# Mutating a nanobody against a Rieske domain-containing protein

A phenylalanine, flanked by proline and leucine, lies in one of the loops that form this site on a Rieske domain-containing protein from Flavobacteriales. The binder is a 113-residue nanobody (VHH).

Target sequence: MKFVKFTNLFLLLFLFACEGDNINNNNPFLPNFSFQVTINTSFPLYSPLQFPGNAVIVNEVNAGILGLVVFNSGSGIFAYDLACPNQTLSSCSTMTLQGIEVKCPCDEATYNLFTGLPSDPQLRYPLRRYRVEVAGATIRIFN

Starting nanobody: EVQLVESGGGVVQPGGSLRLSCVASRIIVKLYVMAWYRQTPGNQRDWLATIFIDGGTNYADSVKGRFTVSRDNAKNTVYLQMNSLRPEDTALYYCRDIWYNYWGQGTLVTVSS

This is the structural model for those sequences.
């Protein structure tokens, strides 16, 4: 009797797990499509990425939605989309680099490049983050 | 399926002008973020210009002041006006719908003396 009740509860928990799909994987303001781009840190435009604490803008390459910011955190290379993640895309939606943050001109929100999180905890969506593979001077960024 | 068809490419002398057209079907261009890119052989596609739903525009530094993106909503068409063309502007030019990530086939621009 106890095992039958436990089994029924386990099945109910399994069914409810499908309803709680991770909302962080979806952002209604941002399209979600596959891409890849490769940059080379031996080129002067990207050579700052050899050093921790530096970020570069990649907006003259077919990459993501509105371009990329690529950041050397010291623990790895992070890549984020420059599209503001918390409102409908418009001409103000390309974020600007300010030290270790990016700023959305639409609402003045700032996002930390170490975490991708907004400084305002009321904002729902973090920066759109992409996958990164590093091989020597070559950095492959993809979704 | 969305279809984007670029046209207006050709051969032009340095300092010349061309207007590229992107005719869309199965989307209404005023309701989507639309962009222009170009590609040279062996390279990735380079972003040039974007026109947003509100009519605002952004440009790459390499073309700012020389290229203008616009749209004609009655013709469901996006334009790229290219002025003061240089040999380094020689490329295959693409139109893109940002939301669905649809691309046209491209139109070739050659700038040569």
């Amino acid at each position: 009797m106890k095992f039958v009740k436990f089994t029924n509860l386990f099945l109910l928990l399994f069914l409810f797990a499908c309803e709680g799909d991770n909302i962080n994987n979806n952002n209604p303001f941002l399209p979600n499509f596959s891409f890849q781009v490769t940059i080379n840190t031996s080129f002067p435009l990207y050579s700052p990425l050899q050093f921790p604490g530096n970020a570069v803008i990649v907006n003259e390459v077919n990459a993501g939605i509105l371009g990329l910011v690529v950041f050397n955190s010291g623990s790895g290379i992070f890549a984020y989309d420059l599209a503001c993640p918390n409102q409908t895309l418009s001409s103000c939606s390309t974020m600007t680099l300010q030290g270790i943050e990016v700023k959305c001109p639409c609402d003045e929100a700032t996002y930390n490049l170490f975490t991708g999180l907004p400084s305002d905890p009321q904002l729902r969506y973090p920066l759109r983050r992409y996958r990164v593979e590093v091989a020597g001077a070559t950095i492959r960024i993809f979704n | 399926e969305v279809q984007l068809v670029e046209s207006g490419g050709g051969v032009v002398q340095p300092g010349g002008s061309l207007r590229l057209s992107c005719v869309a079907s199965r989307i209404i261009v005023k309701l989507y973020v639309m962009a222009w890119y170009r590609q040279t052989p062996g390279n990735q596609r380079d972003w040039l210009a974007t026109i947003f739903i509100d009519g605002g525009t952004n440009y790459a530094d390499s073309v700012k002041g020389r290229f203008t993106v616009s749209r004609d909503n009655a013709k469901n068409t996006v334009y790229l006006q290219m002025n003061s063309l240089r040999p380094e502007d020689t490329a295959l030019y693409y139109c893109r719908d940002i939301w669905y990530n649809y691309w046209g086939q491209g139109t070739l621009v050659t700038v040569s003396s």

All structures here are computer models, and all binding effects are predicted from those models rather than measured. Numbering runs sequentially along each chain, without an antibody numbering scheme.

At the start, the nanobody's CDR2 sets Phe52 against target Leu66, Leu89, Ser90 and Ser91, while its Asn58 hydrogen-bonds to the Ser91 backbone. In CDR3, Arg96 bonds to the backbone of target Gly64, Ile98 meets target Ile65, Trp99 covers target Phe29, Leu30 and Pro31, and Asn101 rests on target Phe33. Framework Gln44 and Trp103 contact target Val61 and Asn62, respectively.

Each round mutates the reference, the best nanobody so far, and is compared with it.

## Round 1: F52Y

Does F52Y reduce the binder's predicted affinity?

Prediction: Yes, it reduces it sharply. Tyrosine adds a hydroxyl to the CDR2 ring that lies against target Leu66, Leu89, Ser90 and Ser91, and the variant finds no reliable pose. The hydroxyl may be hard to accommodate in this setting. The starting design remains the reference.

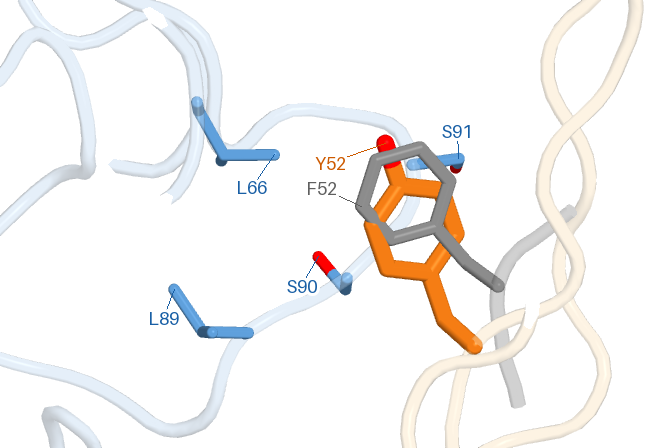
F52Y beside target Leu66, Leu89, Ser90 and Ser91, with the old side chain gray, the new one orange and target residues blue. These views use one predicted model apiece and draw its polar contacts as dashes; some don't hold up in repeat predictions, and the text doesn't count them.

## Round 2: F52Y and I53A

Is the F52Y/I53A variant expected to bind more tightly than the reference?

Prediction: Yes, more tightly. Tyr52 keeps target Leu89, Ser90 and Ser91 but leaves Leu66, and the binder's Arg96 loses its bond to target Gly64. Position 53 makes no lasting contact as either residue, yet I53A is the only difference from round 1. Its smaller side chain may let CDR2 settle around the tyrosine. Both mutations carry forward.

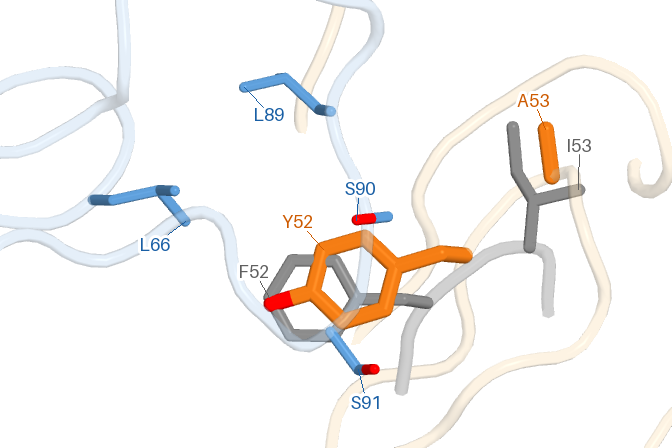
F52Y and I53A with target Leu66, Leu89, Ser90 and Ser91.

## Round 3: L31D and V33I

Does the L31D/V33I variant outperform the reference in modelled binding?

Prediction: Yes, it outperforms. In CDR1, position 33 lies against target Leu89 before and after, and isoleucine's extra carbon may improve that nonpolar fit. Position 31 has no stable target contact as leucine or aspartate. Neither mutation can be credited alone, and both join the reference.

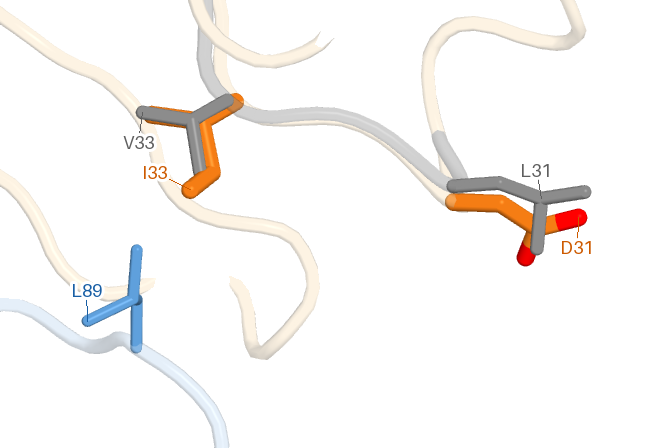
V33I and L31D with target Leu89.

## Round 4: T57Y and N101F

Do T57Y and N101F together weaken or strengthen the predicted grip?

Prediction: They weaken it greatly. In the reference, CDR2 Thr57 grazes target Ser91 and CDR3 Asn101 rests on target Phe33. With two bulky rings in their place, no dependable pose emerges. Crowding at either spot is possible, and the pair is discarded.

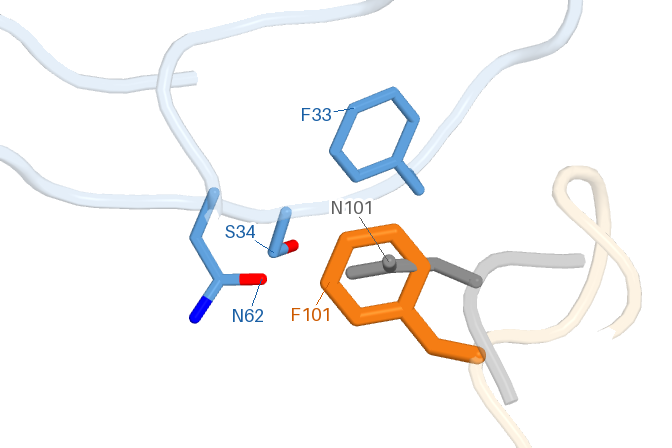
N101F near target Phe33, Ser34 and Asn62.

## Round 5: I33T and Y52T

Does the I33T/Y52T variant weaken or strengthen the modelled association?

Prediction: It weakens it severely. Both original binder residues lean on target Leu89, and Tyr52 also covers Ser90 and Ser91. The variant cannot be placed confidently, perhaps because two small, polar threonines leave the leucine poorly covered. The reference stands.

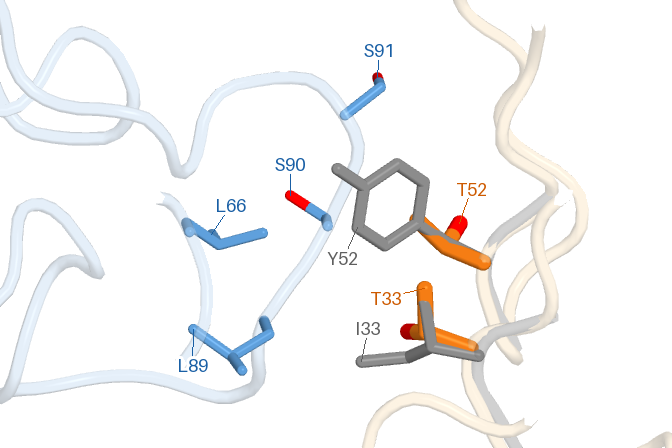
Y52T and I33T, overlaid on the earlier design's pose, with target Leu66, Leu89, Ser90 and Ser91.

## Round 6: N58Q

Does N58Q reduce the computed affinity?

Prediction: Yes, and by a wide margin. Like Asn58, the binder's Gln58 lies against target Ser91 and hydrogen-bonds to its backbone, so the contacts do not explain the loss. The extra methylene may make the same bond more awkward to form. Asn58 stays.

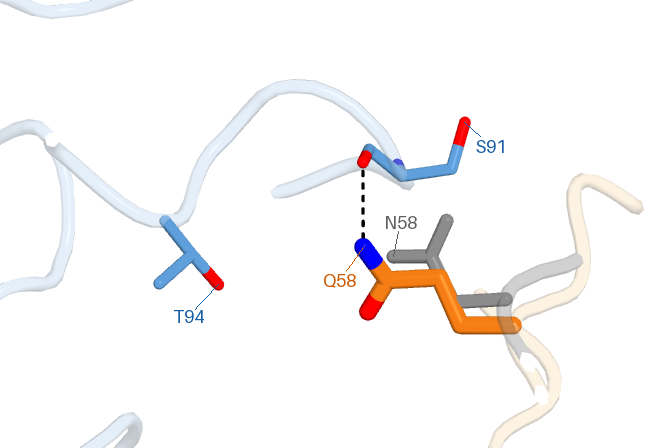
N58Q beside target Ser91 and Thr94.

## Round 7: Y52N and N101R

Is the Y52N/N101R variant expected to bind more tightly than the reference?

Prediction: No, far less tightly. The binder gives up its ring against target Leu89, Ser90 and Ser91, and replaces the compact amide on target Phe33 with a long, charged chain. No convincing pose results. Either mutation could be responsible, and neither is kept.

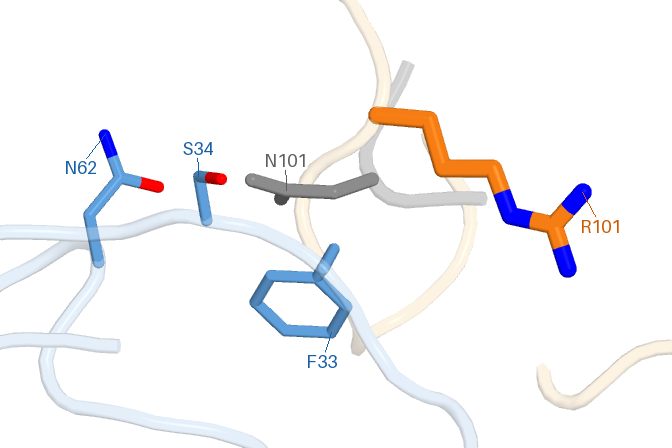
N101R, overlaid on the earlier design's pose, near target Phe33, Ser34 and Asn62.

## Round 8: N101S

Does the N101S variant outperform the reference in modelled binding?

Prediction: No, it underperforms badly. Shortening the CDR3 residue that rests on target Phe33 is enough to leave the pose uncertain. Serine is also polar, which suggests that asparagine's particular size and amide shape matter. Asn101 remains.

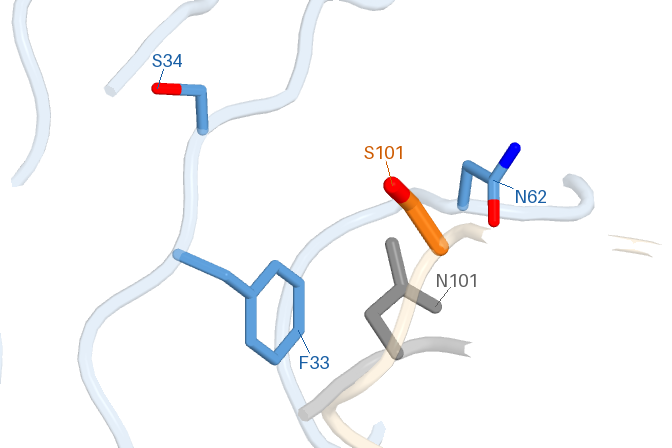
N101S, overlaid on the earlier design's pose, near target Phe33, Ser34 and Asn62.

## Round 9: Y52S and T57S

Do Y52S and T57S loosen or tighten the predicted grip?

Prediction: They loosen it greatly. CDR2 loses its ring against target Leu89, Ser90 and Ser91, plus a methyl group from the residue skimming Ser91, and no longer docks reliably. The ring seems the larger loss, though the effects are not separated. The reference is unchanged.

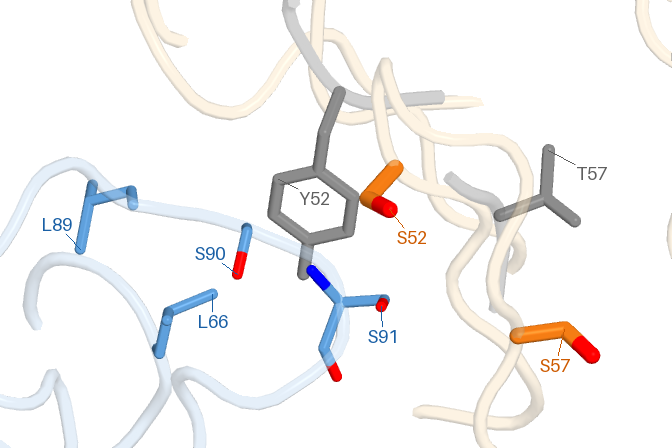
Y52S and T57S with target Leu66, Leu89, Ser90 and Ser91.

## Round 10: A53K

Does A53K weaken or strengthen the modelled association?

Prediction: It weakens it. The binder's position 53 still forms no lasting target contact, and the decline comes even though its Arg96 regains the bond to target Gly64. As in rounds 1 and 2, a small neighbor appears to suit Tyr52. Ala53 is retained.

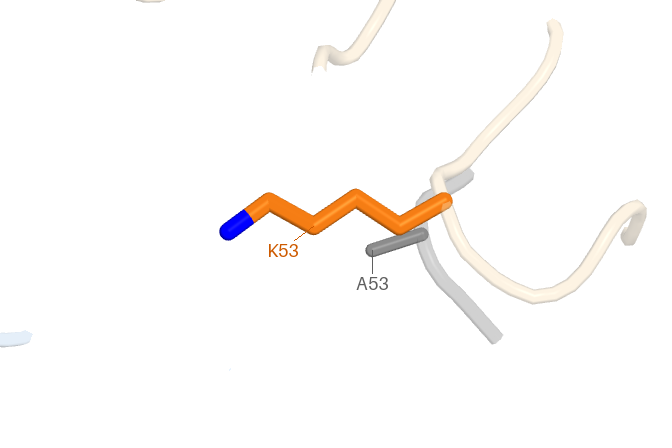
A53K, with no target residue near enough to draw.

## Round 11: I33V and G56D

Do I33V and G56D reduce the computed affinity?

Prediction: Yes, steeply. The reference has Ile33 against target Leu89 and CDR2 Gly56 just brushing target Ser91, whereas the variant has no trustworthy pose. Val33 docks in earlier designs, so suspicion falls on adding bulk and charge at a flexible glycine, but this is not tested alone. Both mutations are dropped.

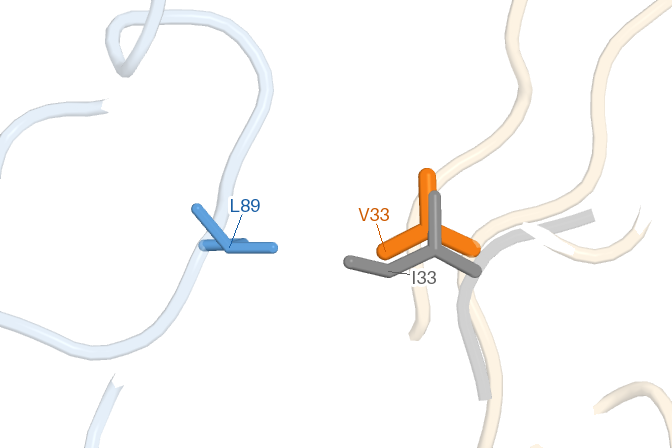
I33V beside target Leu89.

## Round 12: Y52F and A53R

Is the Y52F/A53R variant expected to bind more tightly than the reference?

Prediction: No, about as tightly. The binder's Phe52 trades target Leu89 for Leu66 while keeping Ser90 and Ser91. Its Arg53 lightly touches target Thr88 and Leu89, and its Arg96 bonds to target Gly64 again. A long residue at 53 thus seems tolerable beside phenylalanine. The reference keeps Tyr52 and Ala53.

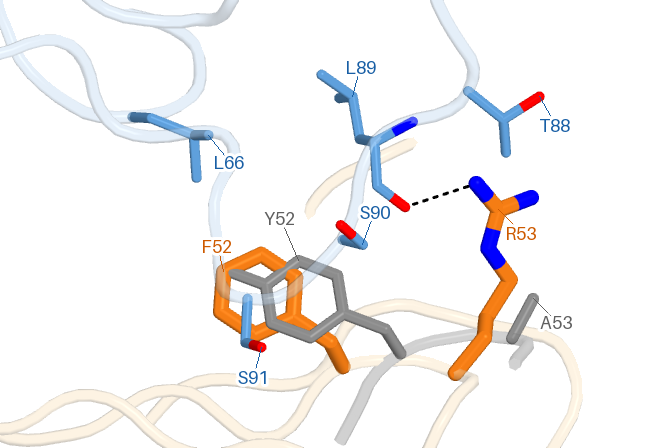
Y52F and A53R with target Leu66, Thr88, Leu89, Ser90 and Ser91.

## Round 13: R96D

Does the R96D variant outperform the reference in modelled binding?

Prediction: No, it falls far behind. CDR3 Arg96 only skims target Phe33, Asn62 and Gly64, yet aspartate leaves no credible pose. Those light contacts hardly explain the loss; the shorter, oppositely charged side chain may disturb CDR3 itself. Arg96 stays.

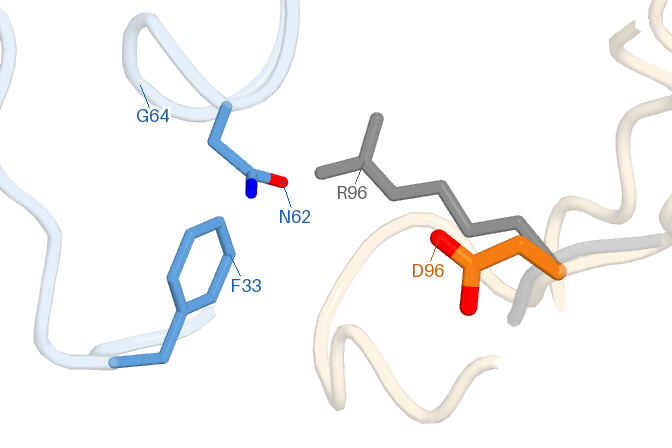
R96D, overlaid on the earlier design's pose, with target Phe33, Asn62 and Gly64.

## Round 14: T57I

Does T57I weaken or strengthen the predicted grip?

Prediction: It strengthens it. Both residues make only glancing contact with target Ser91, so no new interaction accounts for the gain. Isoleucine keeps threonine's branched shape while adding nonpolar surface, which may steady CDR2. T57I enters the reference.

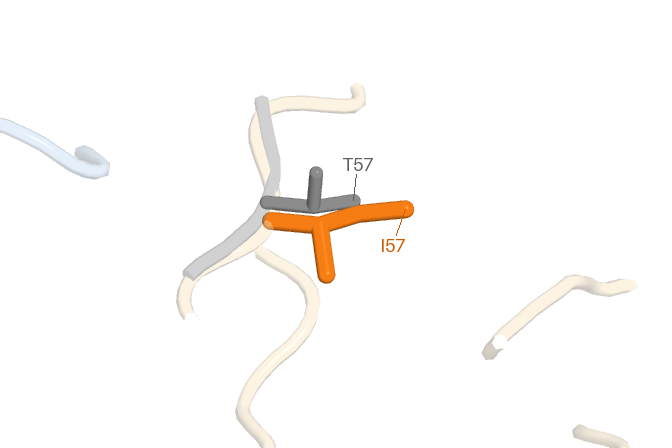
T57I, with no target residue close enough to show.

## Round 15: Y32S

Does Y32S weaken or strengthen the modelled association?

Prediction: It strengthens it. Neither residue at this CDR1 position contacts the target consistently, so the cause is unclear. Removing the ring might help the binder's neighboring Ile33 settle against target Leu89. Y32S is kept.

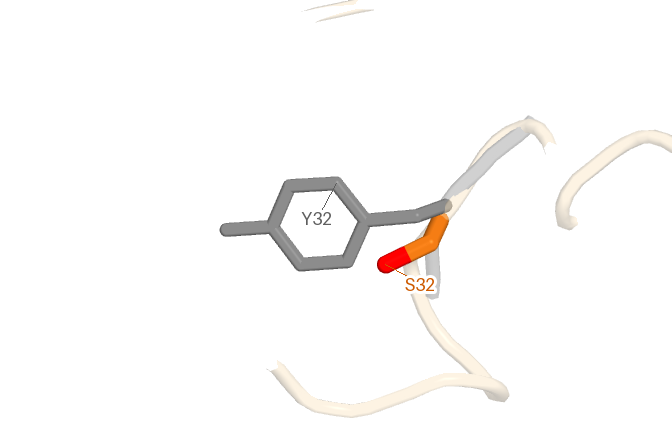
Y32S, with no target residue near enough to appear.

## The resulting design

The round 15 variant is the best overall, carrying L31D, Y32S, V33I, F52Y, I53A and T57I. It is predicted to bind far better than the start, with a confidently modelled interface.

Final nanobody: EVQLVESGGGVVQPGGSLRLSCVASRIIVKDSIMAWYRQTPGNQRDWLATIYADGGINYADSVKGRFTVSRDNAKNTVYLQMNSLRPEDTALYYCRDIWYNYWGQGTLVTVSS

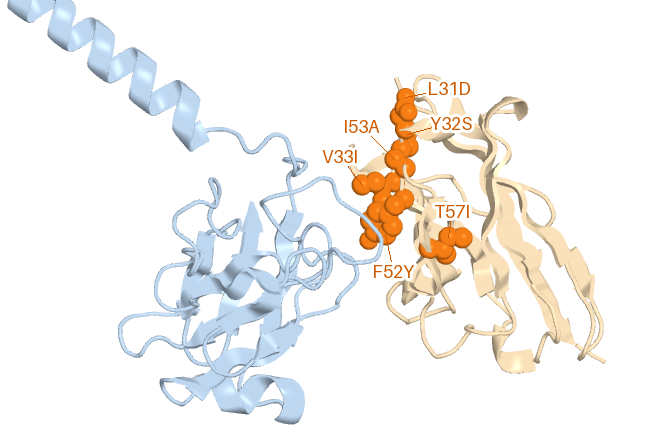
The whole final complex, with the target pale blue, the binder pale orange and side chains that differ from the start as orange spheres.

## What this target wants from a binder

Around target Leu89, Ser90 and Ser91, the predictions favor a branched hydrophobic residue at binder position 33, an aromatic ring at 52 and asparagine at 58 for the backbone hydrogen bond. Tyr52 fares best with alanine beside it. Away from the main contacts, the models prefer Ile57 and Ser32.

Elsewhere, the favored design uses the broad ring of Trp99 to cover target Phe29, Leu30 and Pro31, and sets Asn101 on target Phe33. Its framework Tyr37, Arg45 and Trp103 gather around target Val61, though these three and Trp99 are never varied.

The predictions argue against lengthening Asn58, shortening Asn101, putting aspartate at 96, or placing isoleucine or lysine at 53 beside Tyr52. They also disfavor small polar residues at 52, large ones at 101 and aspartate at 56, although those appear only in paired mutations.